The target is a class I SAM-dependent methyltransferase from a Planctomycetota bacterium, possibly a single domain of the full protein.

Target sequence: MAEGDRERWNAKHEAAWNRSPEPPDDFVLRSLARFPDPHGASALDLACGAGRHALDLARRGYLVEAWDVSPVALELLRKRATAKGLLLATRELDLATGAPLDFRRKPFQLVIAVDFLERALFADFQKLVAPGGHLVFATFTVDRPGDQPSERYCLARGELAAGLPGFETLATREADGRAGLFARRSA

Starting binder, a 66-residue minibinder: MFFEDLEGLSKDEYKEWYKNYNKKLKEWVEDLSDLDPEELREILKKYRKVKRFLERQFRRRMRRFE

Structure prediction before any mutation:
């Protein structure tokens, strides 16, 4: 990792250190409203950052893992979880290698992936989500307002309309420069 | 906490929930054995606190049914 990239990343997260967490993504909230009750279902916040979704999932009663490349973001997440009395686990993982994830883990009943696009991970969603489990995936499209994130990190228009292999699409939305997919893993 | 949706359970339903949730929680903690040792120690501390809380709530609920 280049020294300047690490310094910029650290500065961004240090500035966020004393701020309240962002609220959960609207598409995630709409999708979670369709679940009756987690009652200890396993959940993954993939590329969680400082963990706005991980914190919400833990508060709802999910048994949560949160994965991210940023050790400073994960430390902030753990601090926030402790302050709220919430139980969750974190893992530091580079999710943008372009290679399939190498993991030997029981799949999760719910996987949330928001504001992170690595198309190589689309194949991993089937391995991460348990049969009959759910995926909520949402991020920017090329129609996002302004110029951030850069176009290479945006979904094309309509890219989620056909869903993903191995998943039954339960809902999609594309509006306001964002797209989301709520899906259930086929058996 | 998600405990407010438990108030409507019958005695037997609550016993079954308590048994099942403790099983899931124990299995979840066991699946974390490969975590960094310092994080695992902190998780185990929180796990023990959650278990004690659940046991206290279980005992309180059982007394209500008497």
């Amino acid at each position: 990792m280049a020294e300047g990239d690490r310094e910029r990343w650290n500065a961004k997260h240090e500035a966020a250190w004393n701020r309240s967490p962002e609220p959960p993504d609207d598409f995630v909230l709409r999708s979670l409203a369709r679940f009756p009750d987690p009652h200890g279902a396993s959940a993954l916040d993939l590329a969680c950052g400082a963990g706005r979704h991980a914190l919400d999932l833990a508060r709802r009663g999910y048994l949560v893992e949160a994965w991210d490349v940023s050790p400073v973001a994960l430390e902030l997440l753990r601090k926030r979880a402790t302050a709220k009395g919430l139980l969750l686990a974190t893992r530091e993982l580079d999710l943008a290698t372009g290679a399939p994830l190498d993991f030997r883990r029981k799949p999760f009943q719910l996987v949330i992936a928001v504001d992170f696009l690595e198309r190589a991970l689309f194949a991993d969603f089937q391995k991460l989500v348990a049969p009959g489990g759910h995926l909520v995936f949402a991020t920017f499209t090329v129609d996002r307002p302004g110029d951030q994130p850069s176009e290479r990190y945006c979904l094309a228009r309509g890219e989620l309309a056909a869903g993903l292999p191995g998943f039954e699409t339960l809902a999609t939305r594309e509006a306001d420069g964002r797209a989301g997919l709520f899906a259930r893993r086929s058996a | 906490m998600f405990f407010e949706d438990l108030e409507g359970l019958s005695k037997d339903e609550y016993k079954e929930w308590y048994k099942n949730y403790n099983k899931k929680l124990k299995e979840w903690v066991e699946d974390l054995s490969d975590l960094d040792p310092e994080e695992l120690r902190e998780i185990l501390k929180k796990y023990r606190k959650v278990k004690r809380f659940l046991e206290r709530q279980f005992r309180r609920r059982m007394r209500r049914f008497e």

The site on the target spans a loop from Asp37 to Gly40, strands carrying Leu63 to Glu65 and Ala89 to Arg91, and nearby Arg78, Thr82, Leu87, Arg105 and Lys106. All structures and outcomes here are computed, not measured. Each design mutates the current lead, initially the starting binder.

## Design 1

The binder's Tyr21, in helix 2, rests on target His39 and Gly40, while its Asp31 hydrogen-bonds through the backbone to target Arg105 and forms a salt bridge with Lys106. Is Tyr21Ala with Asp31Arg an upgrade?

Prediction: No, a large downgrade. Ala21 has no steady contact. Arg31 finds a salt bridge with target Glu65 and several backbone hydrogen bonds, but these may not make up for the missing ring.

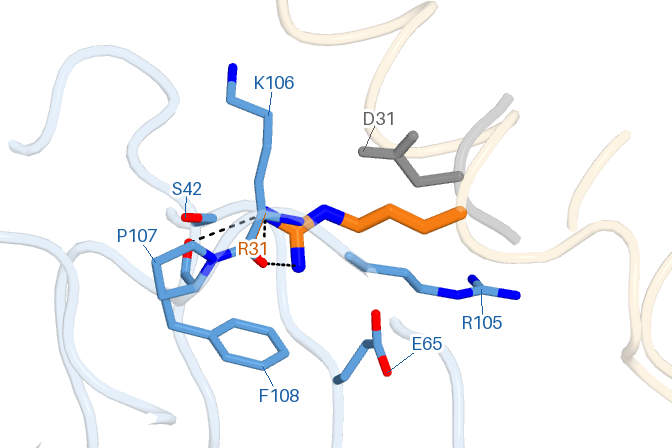
Asp31Arg near target Glu65, Arg105 and Lys106, with the old side chain gray, the new one orange and target residues blue. Only one of the repeated predictions is pictured each time, with dashes for its possible hydrogen bonds; the description keeps to bonds found in a majority of the models.

## Design 2

Next to binder Asp31, which pairs with target Lys106, Leu32 lies against target Glu65 and Ala89. Do Asp31Gln and Leu32Phe favour or disfavour binding?

Prediction: They strongly disfavour it. Gln31 only grazes the target. Phe32 keeps leucine's partners and reaches Arg105, but binder Asp34 and Leu35 lose target Arg91. The lost charge or the added bulk could be responsible.

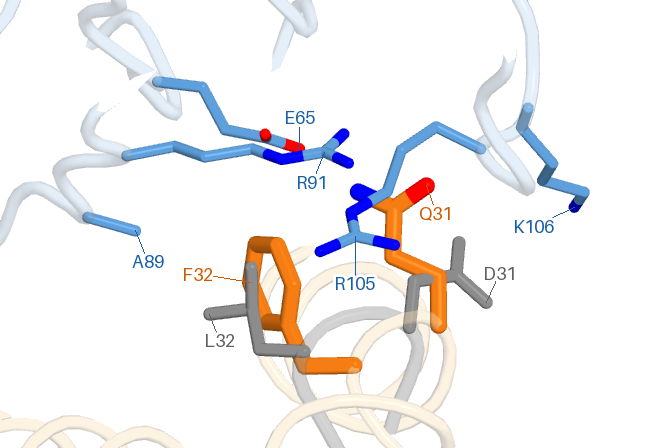
Leu32Phe and Asp31Gln with target Glu65, Ala89, Arg91, Arg105 and Lys106.

## Design 3

Binder Leu6, in helix 1, and Tyr21 both touch target His39. With Leu6Val and Tyr21Glu, would binding get stronger?

Prediction: No, it would weaken greatly. Val6 loses steady contact, Glu21 only brushes His39 and Gly40, and binder Trp17 stops packing against His39. This target loop seems to prefer larger nonpolar neighbours.

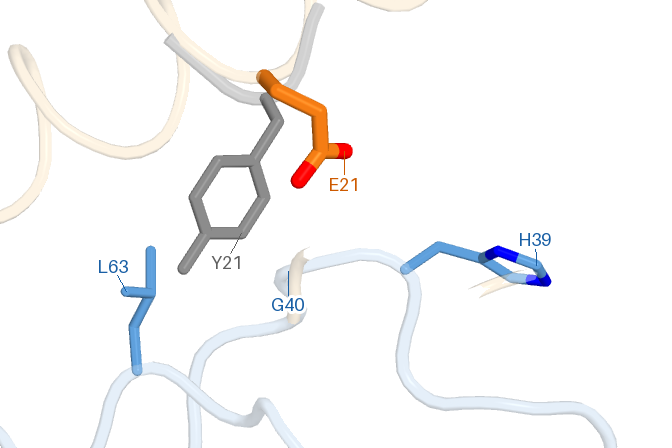
Tyr21Glu beside target His39, Gly40 and Leu63.

## Design 4

Binder Tyr21 covers target His39 and Gly40, and Trp28, also in helix 2, spans target Leu63, Val64 and Leu87 to Ala89. A colleague expects Tyr21Phe with Trp28Phe to bind more poorly. Is that so?

Prediction: No, it binds more strongly and becomes the current lead. Phe21 keeps both partners, suggesting the hydroxyl is dispensable. Phe28 retains Leu63, Val64 and Leu87, a greasy patch suited to a phenyl ring. Binder Phe3 gains target Asp37 and Pro38, while Phe2 loses Arg60 and Gly61. Neither mutation can be credited alone.

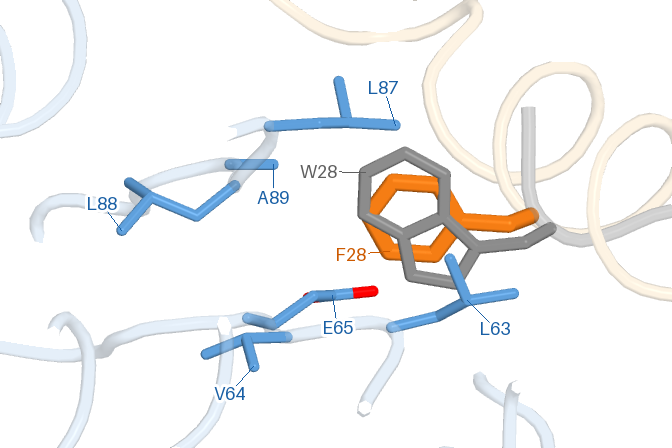
Trp28Phe against target Leu63, Val64, Leu87 and Ala89.

## Design 5

In the binder's helix 1, Leu6 touches target His39 and Gly8 has no steady partner. How do Leu6Thr and Gly8His compare with the current lead?

Prediction: They probably underperform it. Thr6 loses His39, and His8 barely reaches target Asp37. Binder Glu4 gains contacts with the loop, but Phe3 leaves Asp37 and Pro38. As with valine, a shorter residue at position 6 may lack the reach.

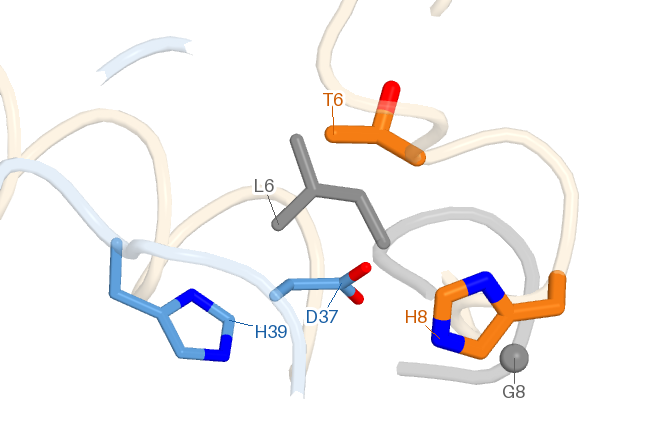
Leu6Thr and Gly8His near target Asp37 and His39.

## Design 6

Binder Leu25, in helix 2, grazes target Leu63 and Leu87, and Leu35, in the following loop, leans on target Arg91. What is the effect of Leu25Lys with Leu35Ile?

Prediction: Negative, and strongly so. No reliable bound arrangement emerges, so contacts cannot explain the result. A charge near the target's leucines, or a branch close to the binder's loop backbone, might be poorly tolerated.

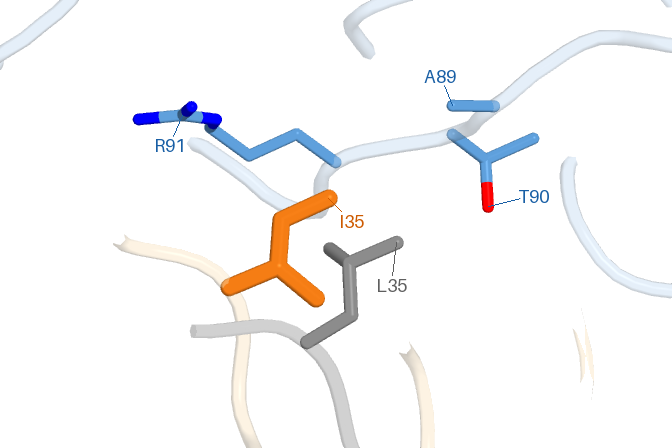
Leu35Ile beside target Ala89, Thr90 and Arg91.

## Design 7

Binder Phe28 sits on target Leu63, Val64 and Leu87, and Leu32 on Glu65 and Ala89. Is Phe28Arg with Leu32Lys an upgrade?

Prediction: No, a steep downgrade. The binder cannot be placed with confidence. Burying two charges against a largely nonpolar surface is probably costly, even with target Glu65 nearby.

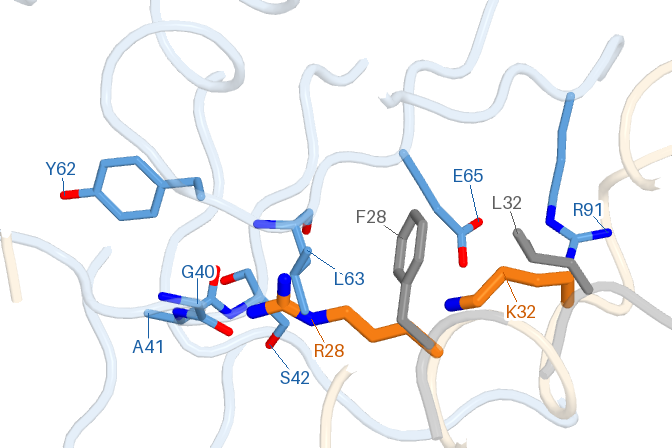
Phe28Arg and Leu32Lys, with the variant laid onto the earlier design's pose, near target Leu63, Glu65 and Arg91.

## Design 8

Binder Leu25 lightly touches target Leu63 and Leu87, while Leu32 meets Glu65 and Ala89. Do Leu25Ala and Leu32Arg favour or disfavour binding?

Prediction: They heavily disfavour it. Again the binder's position is uncertain. Arg32 might be repelled by target Arg91 and Arg105, or Leu25 might support the binder's own fold.

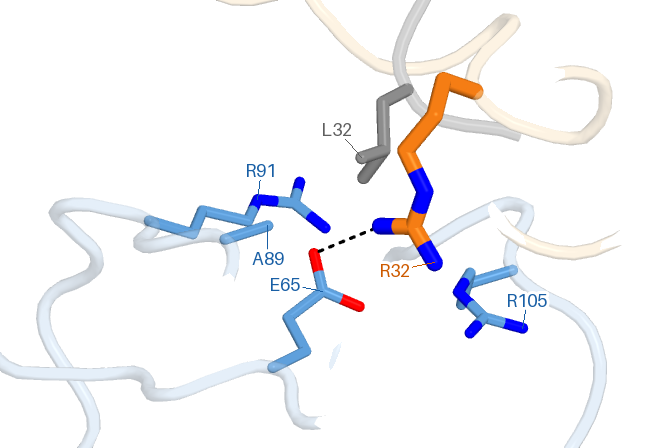
Leu32Arg among target Glu65, Ala89, Arg91 and Arg105.

## Design 9

Binder Phe3, in the N-terminal loop, contacts target Asp37, Pro38, His39 and Gly61. Trp17, in helix 2, hydrogen-bonds to His39. Would Phe3Asn with Trp17Gln strengthen binding?

Prediction: No, it would weaken instead. Gln17 preserves the hydrogen bond, but Asn3 has no steady contact, and binder Glu4 and Asp5 lose hydrogen bonds to the target loop. The ring at position 3 may anchor this end of the binder.

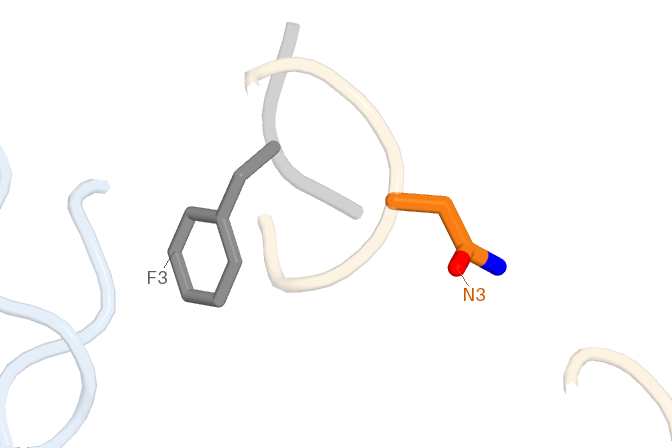
Phe3Asn, with the old binder laid onto the new pose and no target residue close enough to draw.

## Design 10

Binder Asp5 hydrogen-bonds to target His39 and sits near the like-charged Asp37. Binder Glu39, in helix 3, forms a salt bridge with target Arg78 and hydrogen-bonds to Thr90. A colleague expects Asp5Asn with Glu39Ser to bind more poorly. Is that so?

Prediction: Yes, binding is weaker. Asn5 trades repulsion for a hydrogen bond to Asp37 but gives up His39, and binder Phe3 loses Asp37 and Pro38. Ser39 has no steady contact, probably being too short to reach Arg78 and Thr90.

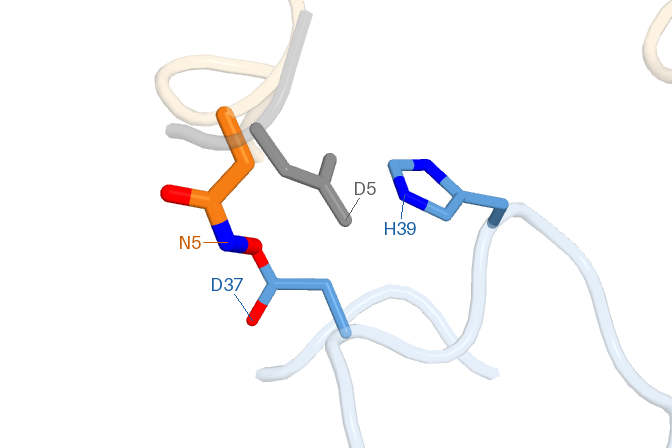
Asp5Asn beside target Asp37 and His39.

## Design 11

In the binder's helix 3, Ile43 rests on target Ala89, and Lys46 hydrogen-bonds to target Thr82 and the Leu86 backbone while lying along Leu87. How do Ile43Val and Lys46Leu compare with the current lead?

Prediction: They probably fall short of it. Val43 only skims the target, and Leu46 keeps just Leu87. Looser packing and the missing amine are plausible causes, though distant binder Phe3 also loses contacts.

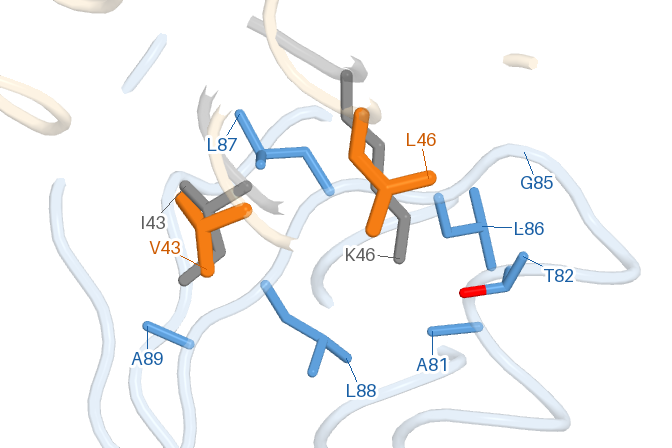
Lys46Leu and Ile43Val near target Thr82, Leu86, Leu87 and Ala89.

## Design 12

Binder Glu27, in helix 2, grazes target Lys106, and Asp34, in the next loop, forms a salt bridge with target Arg91. What is the effect of Glu27Lys with Asp34Phe?

Prediction: Negative, by a wide margin. Lys27 puts a positive charge near Lys106. Phe34 packs against Arg91 without the salt bridge, and binder Leu35 loses that arginine. This basic part of the target probably prefers acidic partners.

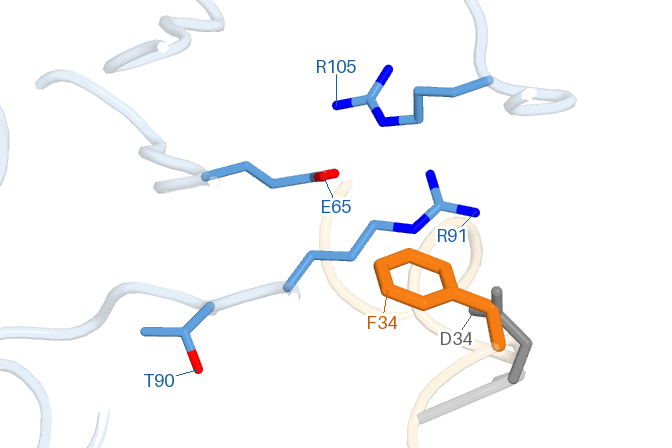
Asp34Phe with target Glu65, Thr90, Arg91 and Arg105.

## Design 13

Binder Glu27 barely meets target Lys106, while Phe28 covers target Leu63, Val64 and Leu87. Is Glu27Tyr with Phe28Gln an upgrade?

Prediction: No, a major downgrade. No dependable complex is found. Like arginine, glutamine at position 28 offers a polar group to a hydrophobic patch, a likely mismatch, although Tyr27 may contribute.

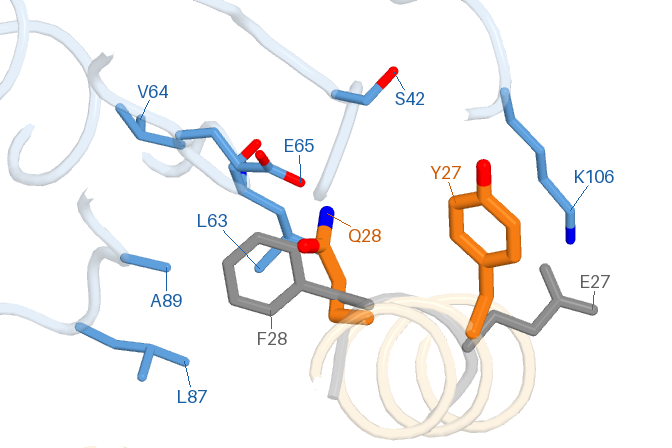
Phe28Gln and Glu27Tyr, with the variant laid onto the earlier design's pose, near target Leu63, Val64, Leu87 and Lys106.

## Design 14

Binder Phe3 touches target Asp37 to His39 and Gly61, and Phe21 touches His39 and Gly40. Do Phe3Leu and Phe21Thr favour or disfavour binding?

Prediction: They sharply disfavour it. Neither new residue holds a steady contact, and binder Glu4, Asp5 and Leu6 lose interactions with the same loop. Flat rings seem to suit this surface, since even nonpolar leucine fails to engage it here.

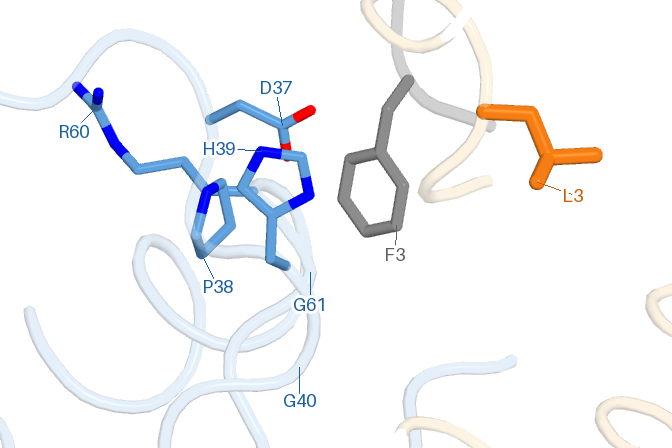
Phe3Leu near target Asp37, Pro38, His39 and Gly61.

## Design 15

In the binder's helix 3, Glu39 pairs with target Arg78 and hydrogen-bonds to Thr90, while Leu44 has no steady target contact. Would Glu39Gln with Leu44Lys strengthen binding?

Prediction: Yes, it would get stronger, and this becomes the current lead. Gln39 gives up the salt bridge but keeps the Arg78 packing and both Thr90 hydrogen bonds, so length and hydrogen bonding may matter more than charge. Lys44 stays off the target, and binder Asp31 regains its salt bridge with target Lys106. The contacts do not clearly explain the gain or assign it to either mutation.

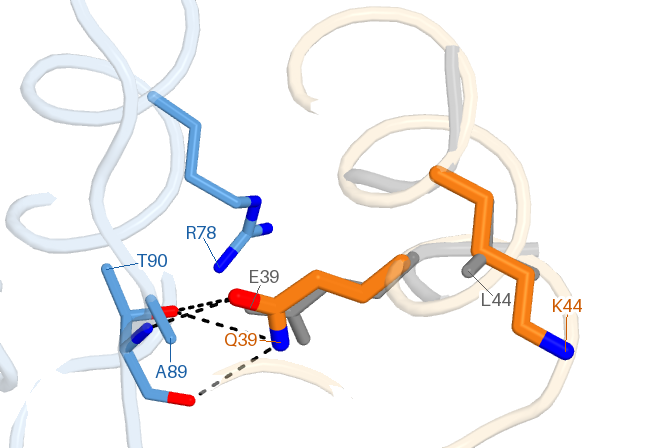
Glu39Gln and Leu44Lys with target Arg78, Ala89 and Thr90.

## Design 16

Binder Trp17 packs against and hydrogen-bonds to target His39, while Lys46 hydrogen-bonds to target Thr82 and touches Leu87. A colleague expects Trp17Lys with Lys46Glu to bind more poorly. Is that so?

Prediction: Yes, it binds less well. Lys17 still touches His39, and Glu46 meets target Gly85 and Leu87, but both hydrogen bonds disappear. Binder Phe3 also slips from Asp37, Pro38 and His39. These losses together probably account for the decline.

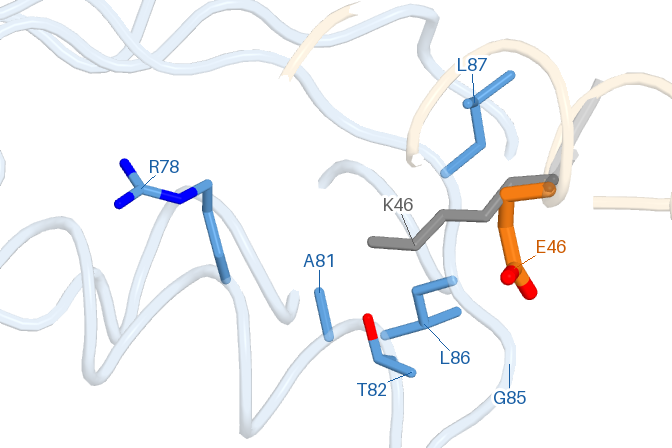
Lys46Glu near target Thr82, Gly85 and Leu87.

## What the target wants

The best binder is design 15, carrying Tyr21Phe, Trp28Phe, Glu39Gln and Leu44Lys. It is predicted to bind far better than the starting binder, with a confidently modelled interface.

Final sequence: MFFEDLEGLSKDEYKEWYKNFNKKLKEFVEDLSDLDPEQLREIKKKYRKVKRFLERQFRRRMRRFE

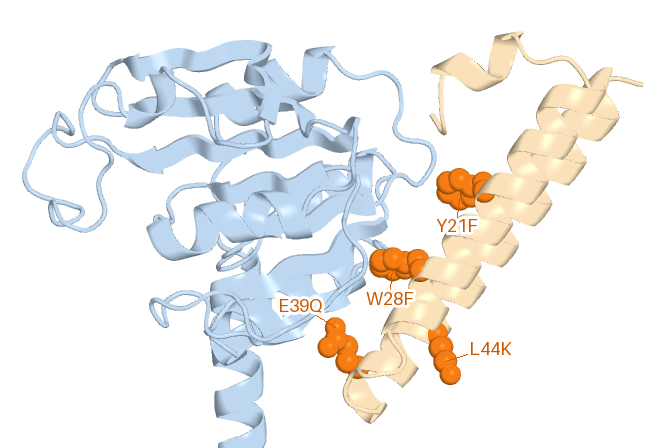
The whole final complex, with the target pale blue, the binder pale orange and side chains that differ from the start as orange spheres.

Because mutations come in pairs, preferences at single positions are inferences. Around the target's His39 loop, the predictions favour aromatic rings at binder positions 3, 17 and 21, supported by Leu6. In the centre, they favour Phe28 on target Leu63, Val64 and Leu87, with Leu32 and Ile43 over Ala89 and Leu25 retained nearby.

Toward the basic edge, they favour binder Asp31 and Asp34 opposite target Lys106 and Arg91, with Leu35 against Arg91. In helix 3, they favour a long polar residue such as Gln39 reaching target Arg78 and Thr90, and Lys46 hydrogen-bonding to Thr82.

The predictions argue against small or polar replacements for the rings at binder positions 3 and 21, polar or charged residues at 28, positive charge or extra bulk at 32, and stripping the acids that face the target's basic edge.